# Recognizing the loops of a blue copper domain

The target is a blue (type 1) copper domain-containing protein from an unclassified Gemmatimonadota bacterium. The site is built from loops in which aromatic rings, prolines and aliphatic side chains lie beside polar groups. A binder must cover this uneven, largely nonpolar surface without burying a polar atom that has no partner.

Target sequence, possibly one domain of the protein: MPLHLKRFAPWFHGAGRTSVPPAAVAGVAADVRMAIYKFGTDSVTIAAGQAVRWINDDPVEHTVTFDGTEGGSPVLPHNGTFIHRFDKPGRYTYHCTPHPFMKGVVIVK

Starting minibinder, 94 residues: GIIRLELDGVVIEVEDEEARRNAKRYAREVLRLVRSDPKYRRKIPENAEVRLMIFRSDDGRLVVELMVRERGIWVAVLIAEEENGRFKPRIDAR

All structures and effects described here come from computational modelling of the interface, not from measurement. Each trial makes replacements in the binder and is compared with the parent sequence, the best design up to that point.

## Trial 1: aspartate 58 to phenylalanine, tryptophan 74 to valine

Checked in silico, this pair looks like a downgrade. In the parent sequence, the binder's Asp58 only grazes the target's Phe12, and its Trp74 the target's Pro98. The variant has no reliable pose, and such faint contacts do not explain the loss.

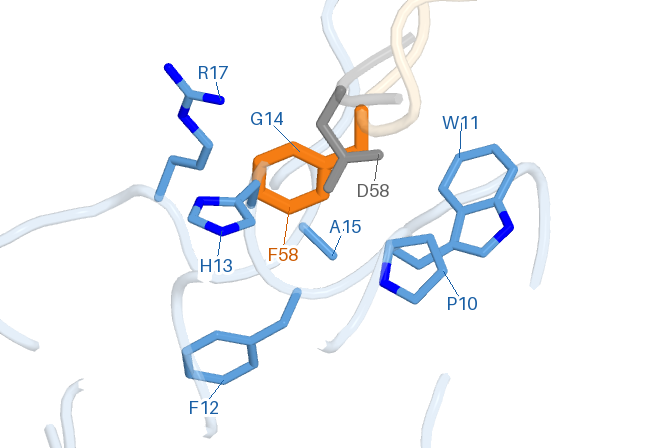
Aspartate 58 to phenylalanine, overlaid on the parent pose near the target's Trp11, Phe12 and His13, with the old side chain gray, the new orange and target residues blue. The close-ups each come from a single predicted structure, whose polar contacts are dashed; the description keeps to bonds found in a majority of the models.

## Trial 2: isoleucine 79 to phenylalanine, alanine 93 to lysine

Predicted binding moves downward with these replacements. The binder's Ile79 lies against the target's Tyr37 and Phe101, and its Ala93 against Phe101; the variant cannot be placed with confidence. A rigid ring at 79 or a charge at 93 may disturb this aromatic patch.

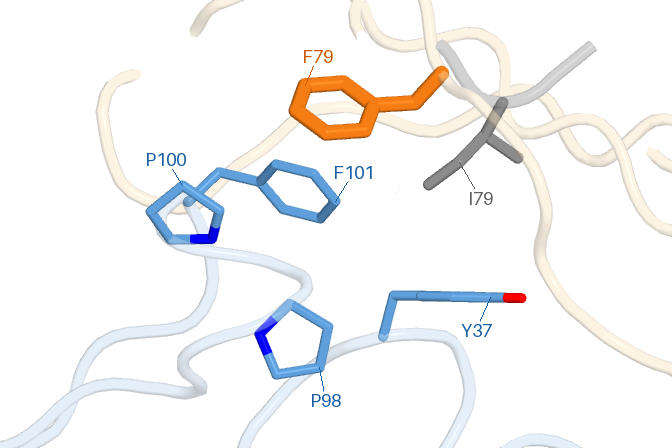
Isoleucine 79 to phenylalanine, with the target's Tyr37, Pro100 and Phe101.

## Trial 3: isoleucine 79 to tyrosine, alanine 93 to methionine

All told, this variant is predicted to bind more weakly, again without a dependable pose. Binder position 93 stays uncharged this time, so suspicion falls on the ring at 79, although neither replacement is tested alone.

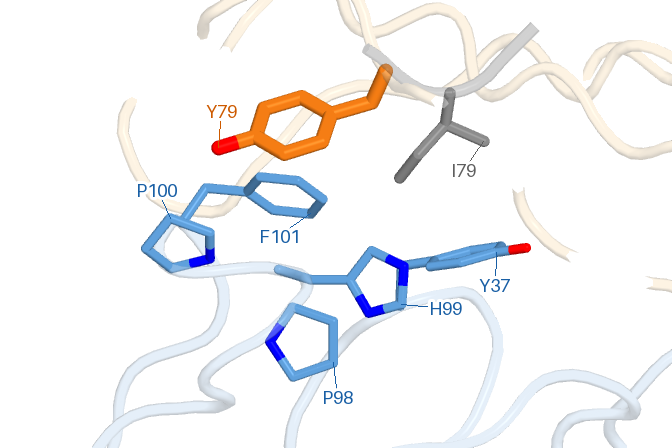
Isoleucine 79 to tyrosine, with the target's Tyr37, His99 and Phe101.

## Trial 4: isoleucine 91 to tyrosine

Between parent and variant, neither is clearly the better predicted binder. The binder's Ile91 has no steady contact, whereas Tyr91 reaches the target's Tyr37 and Phe101. As the pose shifts, the binder's Glu65 gains a hydrogen bond to Tyr37, but its Val75 leaves the target's Pro100. These changes may cancel, and the parent sequence stands.

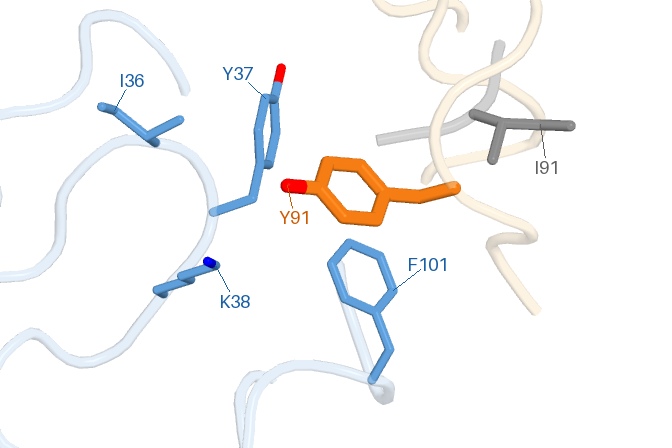
Isoleucine 91 to tyrosine, with the target's Tyr37 and Phe101.

## Trial 5: tryptophan 74 to leucine, aspartate 92 to leucine

In silico, the two leucines look like a step backward and leave the pose uncertain. The binder's Trp74 merely brushes the target's Pro98, and its Asp92 has no stable partner. Both variants lacking Trp74 fare worse, so it may support the binder's own fold, but each carries a second replacement.

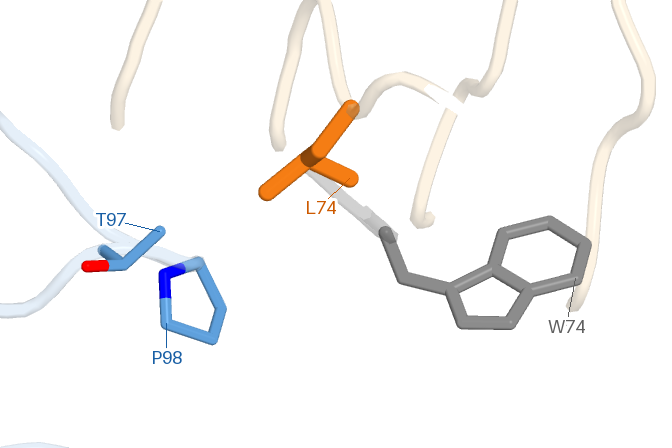
Tryptophan 74 to leucine, overlaid on the parent pose beside the target's Thr97 and Pro98.

## Trial 6: aspartate 59 to tyrosine, isoleucine 79 to tryptophan

The predicted direction is steeply downward, and no convincing pose remains. The binder's Asp59 has no lasting contact to lose, while its Ile79 meets the target's Tyr37 and Phe101. A bulky indole may not fit there, though the new tyrosine could also contribute.

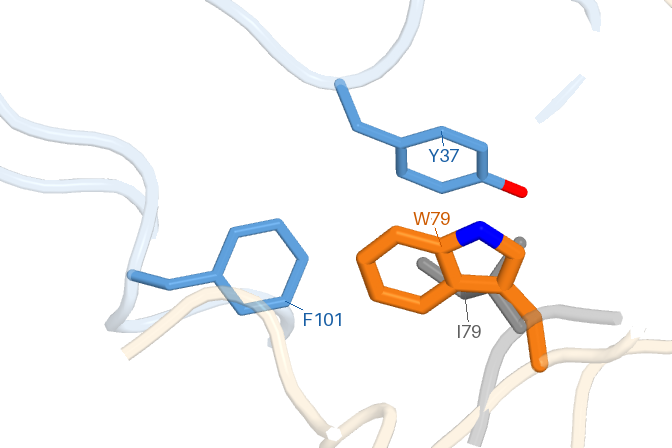
Isoleucine 79 to tryptophan, overlaid on the parent pose beside the target's Tyr37 and Phe101.

## Trial 7: alanine 93 to tryptophan

Overall, this variant is expected to bind much as the parent sequence does. The binder's Trp93 rests on the target's Phe101, as alanine did, in a shifted pose. This loop position evidently has room for a large ring, but the replacement is not kept.

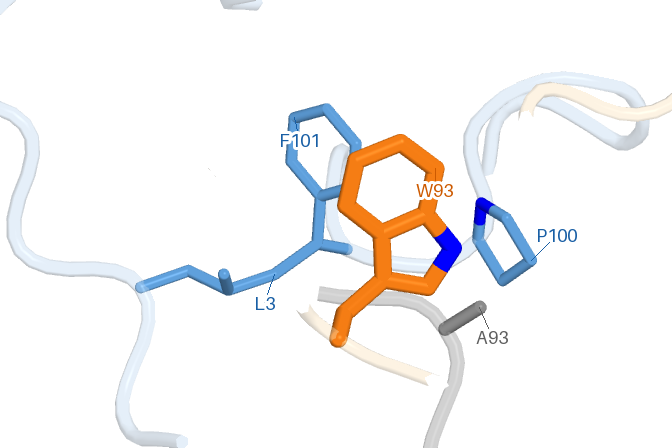
Alanine 93 to tryptophan, with the target's Pro100 and Phe101.

## Trial 8: phenylalanine 55 to arginine, glutamate 65 to glutamine

Of the two sequences, the parent is by far the better predicted binder. Its Phe55 covers the target's Tyr37, Pro59 and Val60, while its Glu65 lies against Tyr37 and His99 and hydrogen-bonds to the histidine. The variant has no reliable pose. Arginine brings charge to a nonpolar patch and glutamine removes a carboxylate; either could be costly.

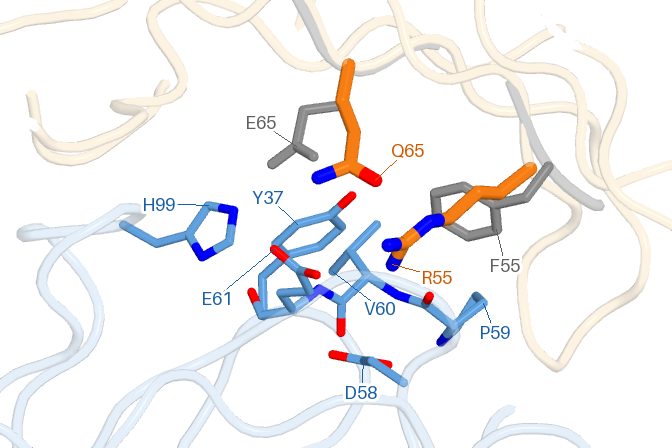
Phenylalanine 55 to arginine and glutamate 65 to glutamine, overlaid on the parent pose near the target's Tyr37, Pro59, Val60 and His99.

## Trial 9: phenylalanine 55 to methionine

Modelled alone, this replacement looks like a downgrade, with no well-defined pose. Methionine remains hydrophobic, but in this parent sequence its flexible chain may cover the target's Tyr37, Pro59 and Val60 less well than the ring does.

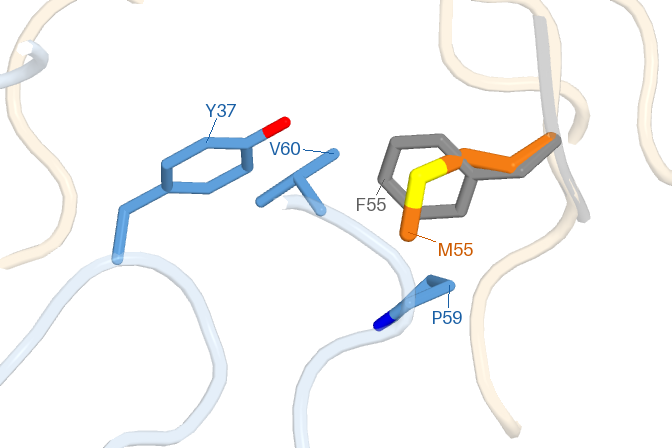
Phenylalanine 55 to methionine, overlaid on the parent pose beside the target's Tyr37, Pro59 and Val60.

## Trial 10: aspartate 58 to histidine, arginine 90 to methionine

Predicted binding moves neither up nor down to any clear degree. The pose shifts, and binder position 58 loses its faint touch on the target's Phe12. The binder's Met90 reaches the target's Tyr37, where arginine had no steady contact. Neither replacement is carried forward.

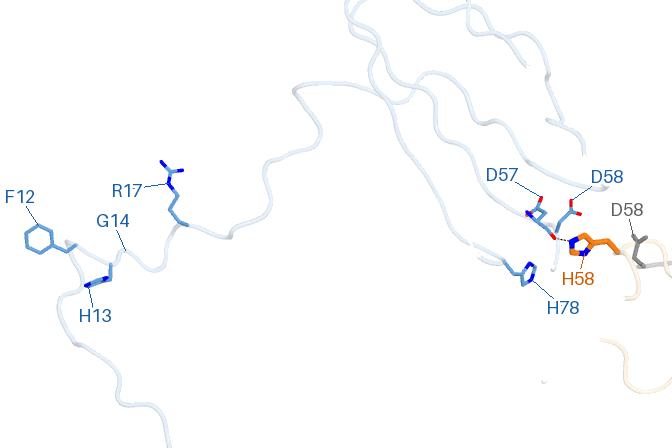
Aspartate 58 to histidine, with the target's Phe12, His13 and Arg17.

## Trial 11: serine 57 to aspartate, alanine 93 to tryptophan

Taken together, these replacements are predicted to bind far more strongly, and the variant becomes the parent sequence. The binder's Trp93 keeps alanine's contact with the target's Phe101, and neither serine nor aspartate at 57 has a steady partner. In the shifted pose, the binder's Met53 meets the target's Val60 and its Glu65 hydrogen-bonds to the target's Tyr37, while its Val75 leaves the target's Pro100.

Since Trp93 alone is neutral in trial 7, Asp57 makes the difference, by itself or in concert with the tryptophan. Its direct contacts do not show how.

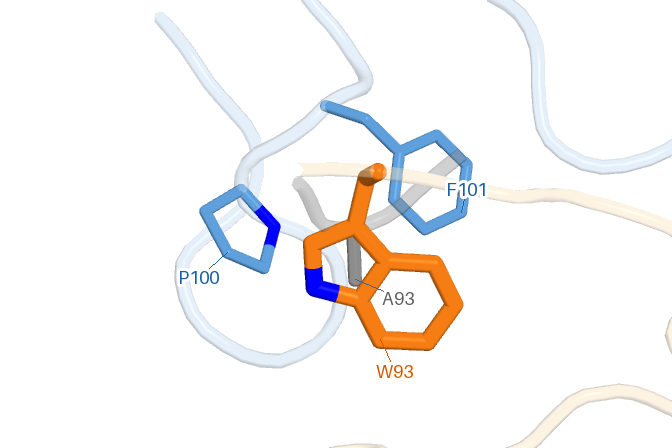
Alanine 93 to tryptophan, with the old binder overlaid on the new pose beside the target's Pro100 and Phe101.

## Trial 12: methionine 53 to isoleucine

Neither parent nor variant comes out clearly ahead in predicted binding. Both side chains pack against the target's Val60, suggesting that either aliphatic shape serves. The binder keeps Met53.

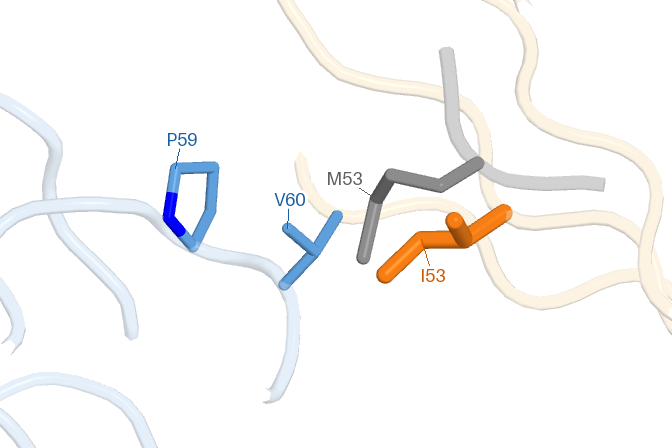
Methionine 53 to isoleucine, with the target's Pro59 and Val60.

## Trial 13: valine 75 to methionine

Checked computationally, this replacement looks like an upgrade and enters the parent sequence. The binder's Val75 scarcely reaches the target's Thr97 and Pro98, whereas Met75 packs against both. The longer chain probably closes a gap, outweighing the lost contact between the binder's Phe55 and the target's Val60.

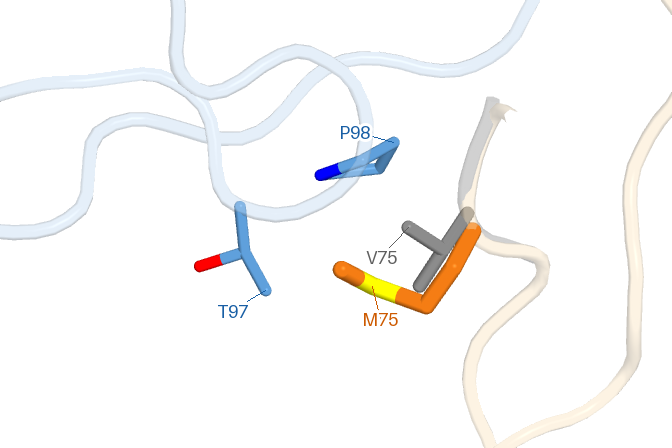
Valine 75 to methionine, with the target's Thr97 and Pro98.

## Trial 14: aspartate 58 to serine

The prediction shows essentially no movement, so the binder keeps Asp58. Aspartate here skims the target's Lys6 and Ile36, while serine settles against Ile36, and a shift in pose returns the binder's Phe55 to the target's Val60. Added contacts need not bring a net gain.

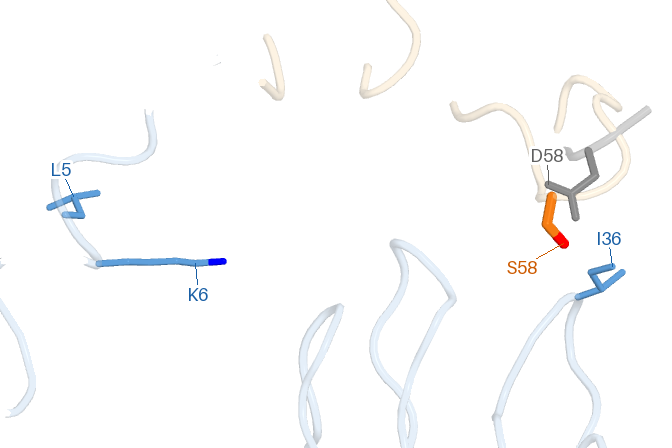
Aspartate 58 to serine, with the target's Lys6 and Ile36.

## Trial 15: phenylalanine 55 to methionine, isoleucine 91 to tyrosine

On balance, this variant is expected to bind more strongly, and it becomes the parent sequence. The binder's Met55 retains the contacts with the target's Tyr37 and Pro59. Its Tyr91 lies against the target's Tyr37 and Phe101, as Ile91 also does by this stage. The pose shifts, bringing the binder's Asp57 onto the target's Ile36.

Separately, in the starting design, Met55 lowers predicted binding and Tyr91 is neutral. The gain therefore seems to depend on their pairing or on the replacements already adopted.

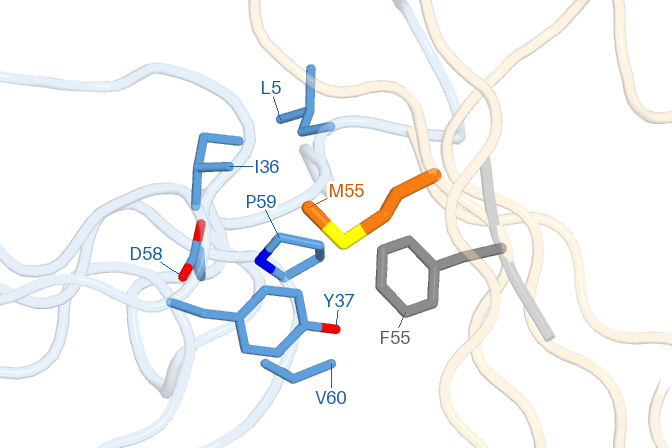
Phenylalanine 55 to methionine, with the target's Ile36, Tyr37 and Pro59.

## Trial 16: methionine 75 to glutamate, isoleucine 79 to methionine

Of parent and variant, the parent is much the stronger predicted binder, and the variant has no trustworthy pose. Glutamate at binder position 75 would put a charge against the target's Thr97 and Pro98. Methionine at 79 gives up the branched shape that meets the target's Tyr37 and Phe101. Either may be responsible.

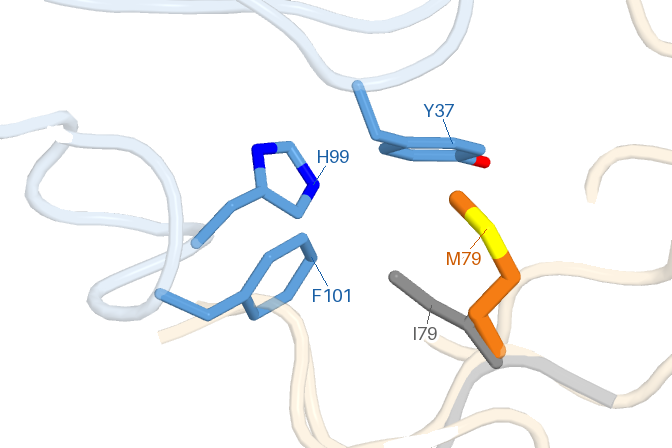
Isoleucine 79 to methionine, overlaid on the parent pose near the target's Tyr37, His99 and Phe101.

## Trial 17: glutamate 65 to lysine, arginine 90 to leucine

In silico, this pair looks like a severe downgrade, with no credible pose. The binder's Glu65 hydrogen-bonds to the target's Tyr37 and His99, while its Arg90 only grazes the target's Ile36. Lysine reverses the charge and cannot accept hydrogen bonds, making position 65 the likelier cause.

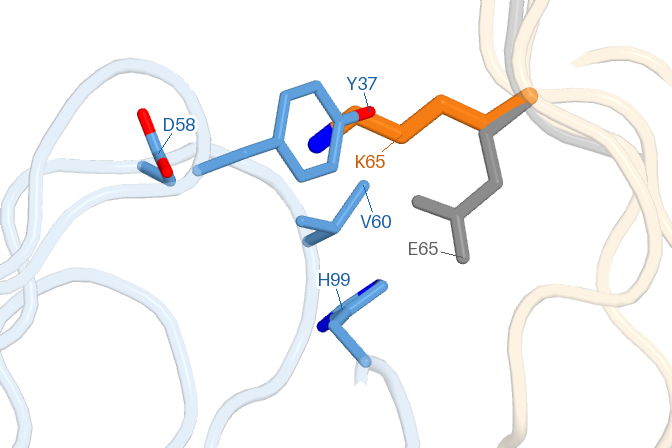
Glutamate 65 to lysine, overlaid on the parent pose near the target's Tyr37 and His99.

## The resulting design

The best design is that of trial 15, carrying Met55, Asp57, Met75, Tyr91 and Trp93. Its interface is confidently modelled, and its predicted binding is far better than that of the start.

Final sequence: GIIRLELDGVVIEVEDEEARRNAKRYAREVLRLVRSDPKYRRKIPENAEVRLMIMRDDDGRLVVELMVRERGIWMAVLIAEEENGRFKPRYDWR

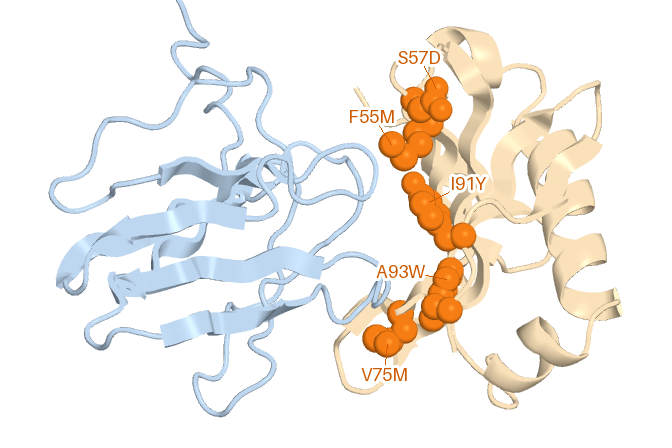
The final complex, with the target pale blue, the binder pale orange and side chains that differ from the start as orange spheres.

## What this target asks of a binder

The predictions favor nonpolar cover for the target's Tyr37 and Phe101: the binder's Ile79 and Tyr91 meet both rings, and its Trp93 lies on Pro100 and Phe101. Hydrophobic side chains at binder positions 53 and 55 suit the target's Tyr37, Pro59 and Val60, with the preference at 55 depending on context. The binder's Met75 supplies the reach to meet the target's Thr97 and Pro98.

The favored polar anchors are the binder's Glu65, hydrogen-bonded to the target's Tyr37 and His99, and a backbone hydrogen bond between its Ala76 and the target's Pro98. Aspartate is favored at binder position 57, at least alongside Trp93.

The predictions discourage replacing the binder's Glu65, Trp74 or Ile79, and placing charge at its positions 55, 75 or 93. Each of these cautions rests on paired replacements, so the individual costs remain inferences.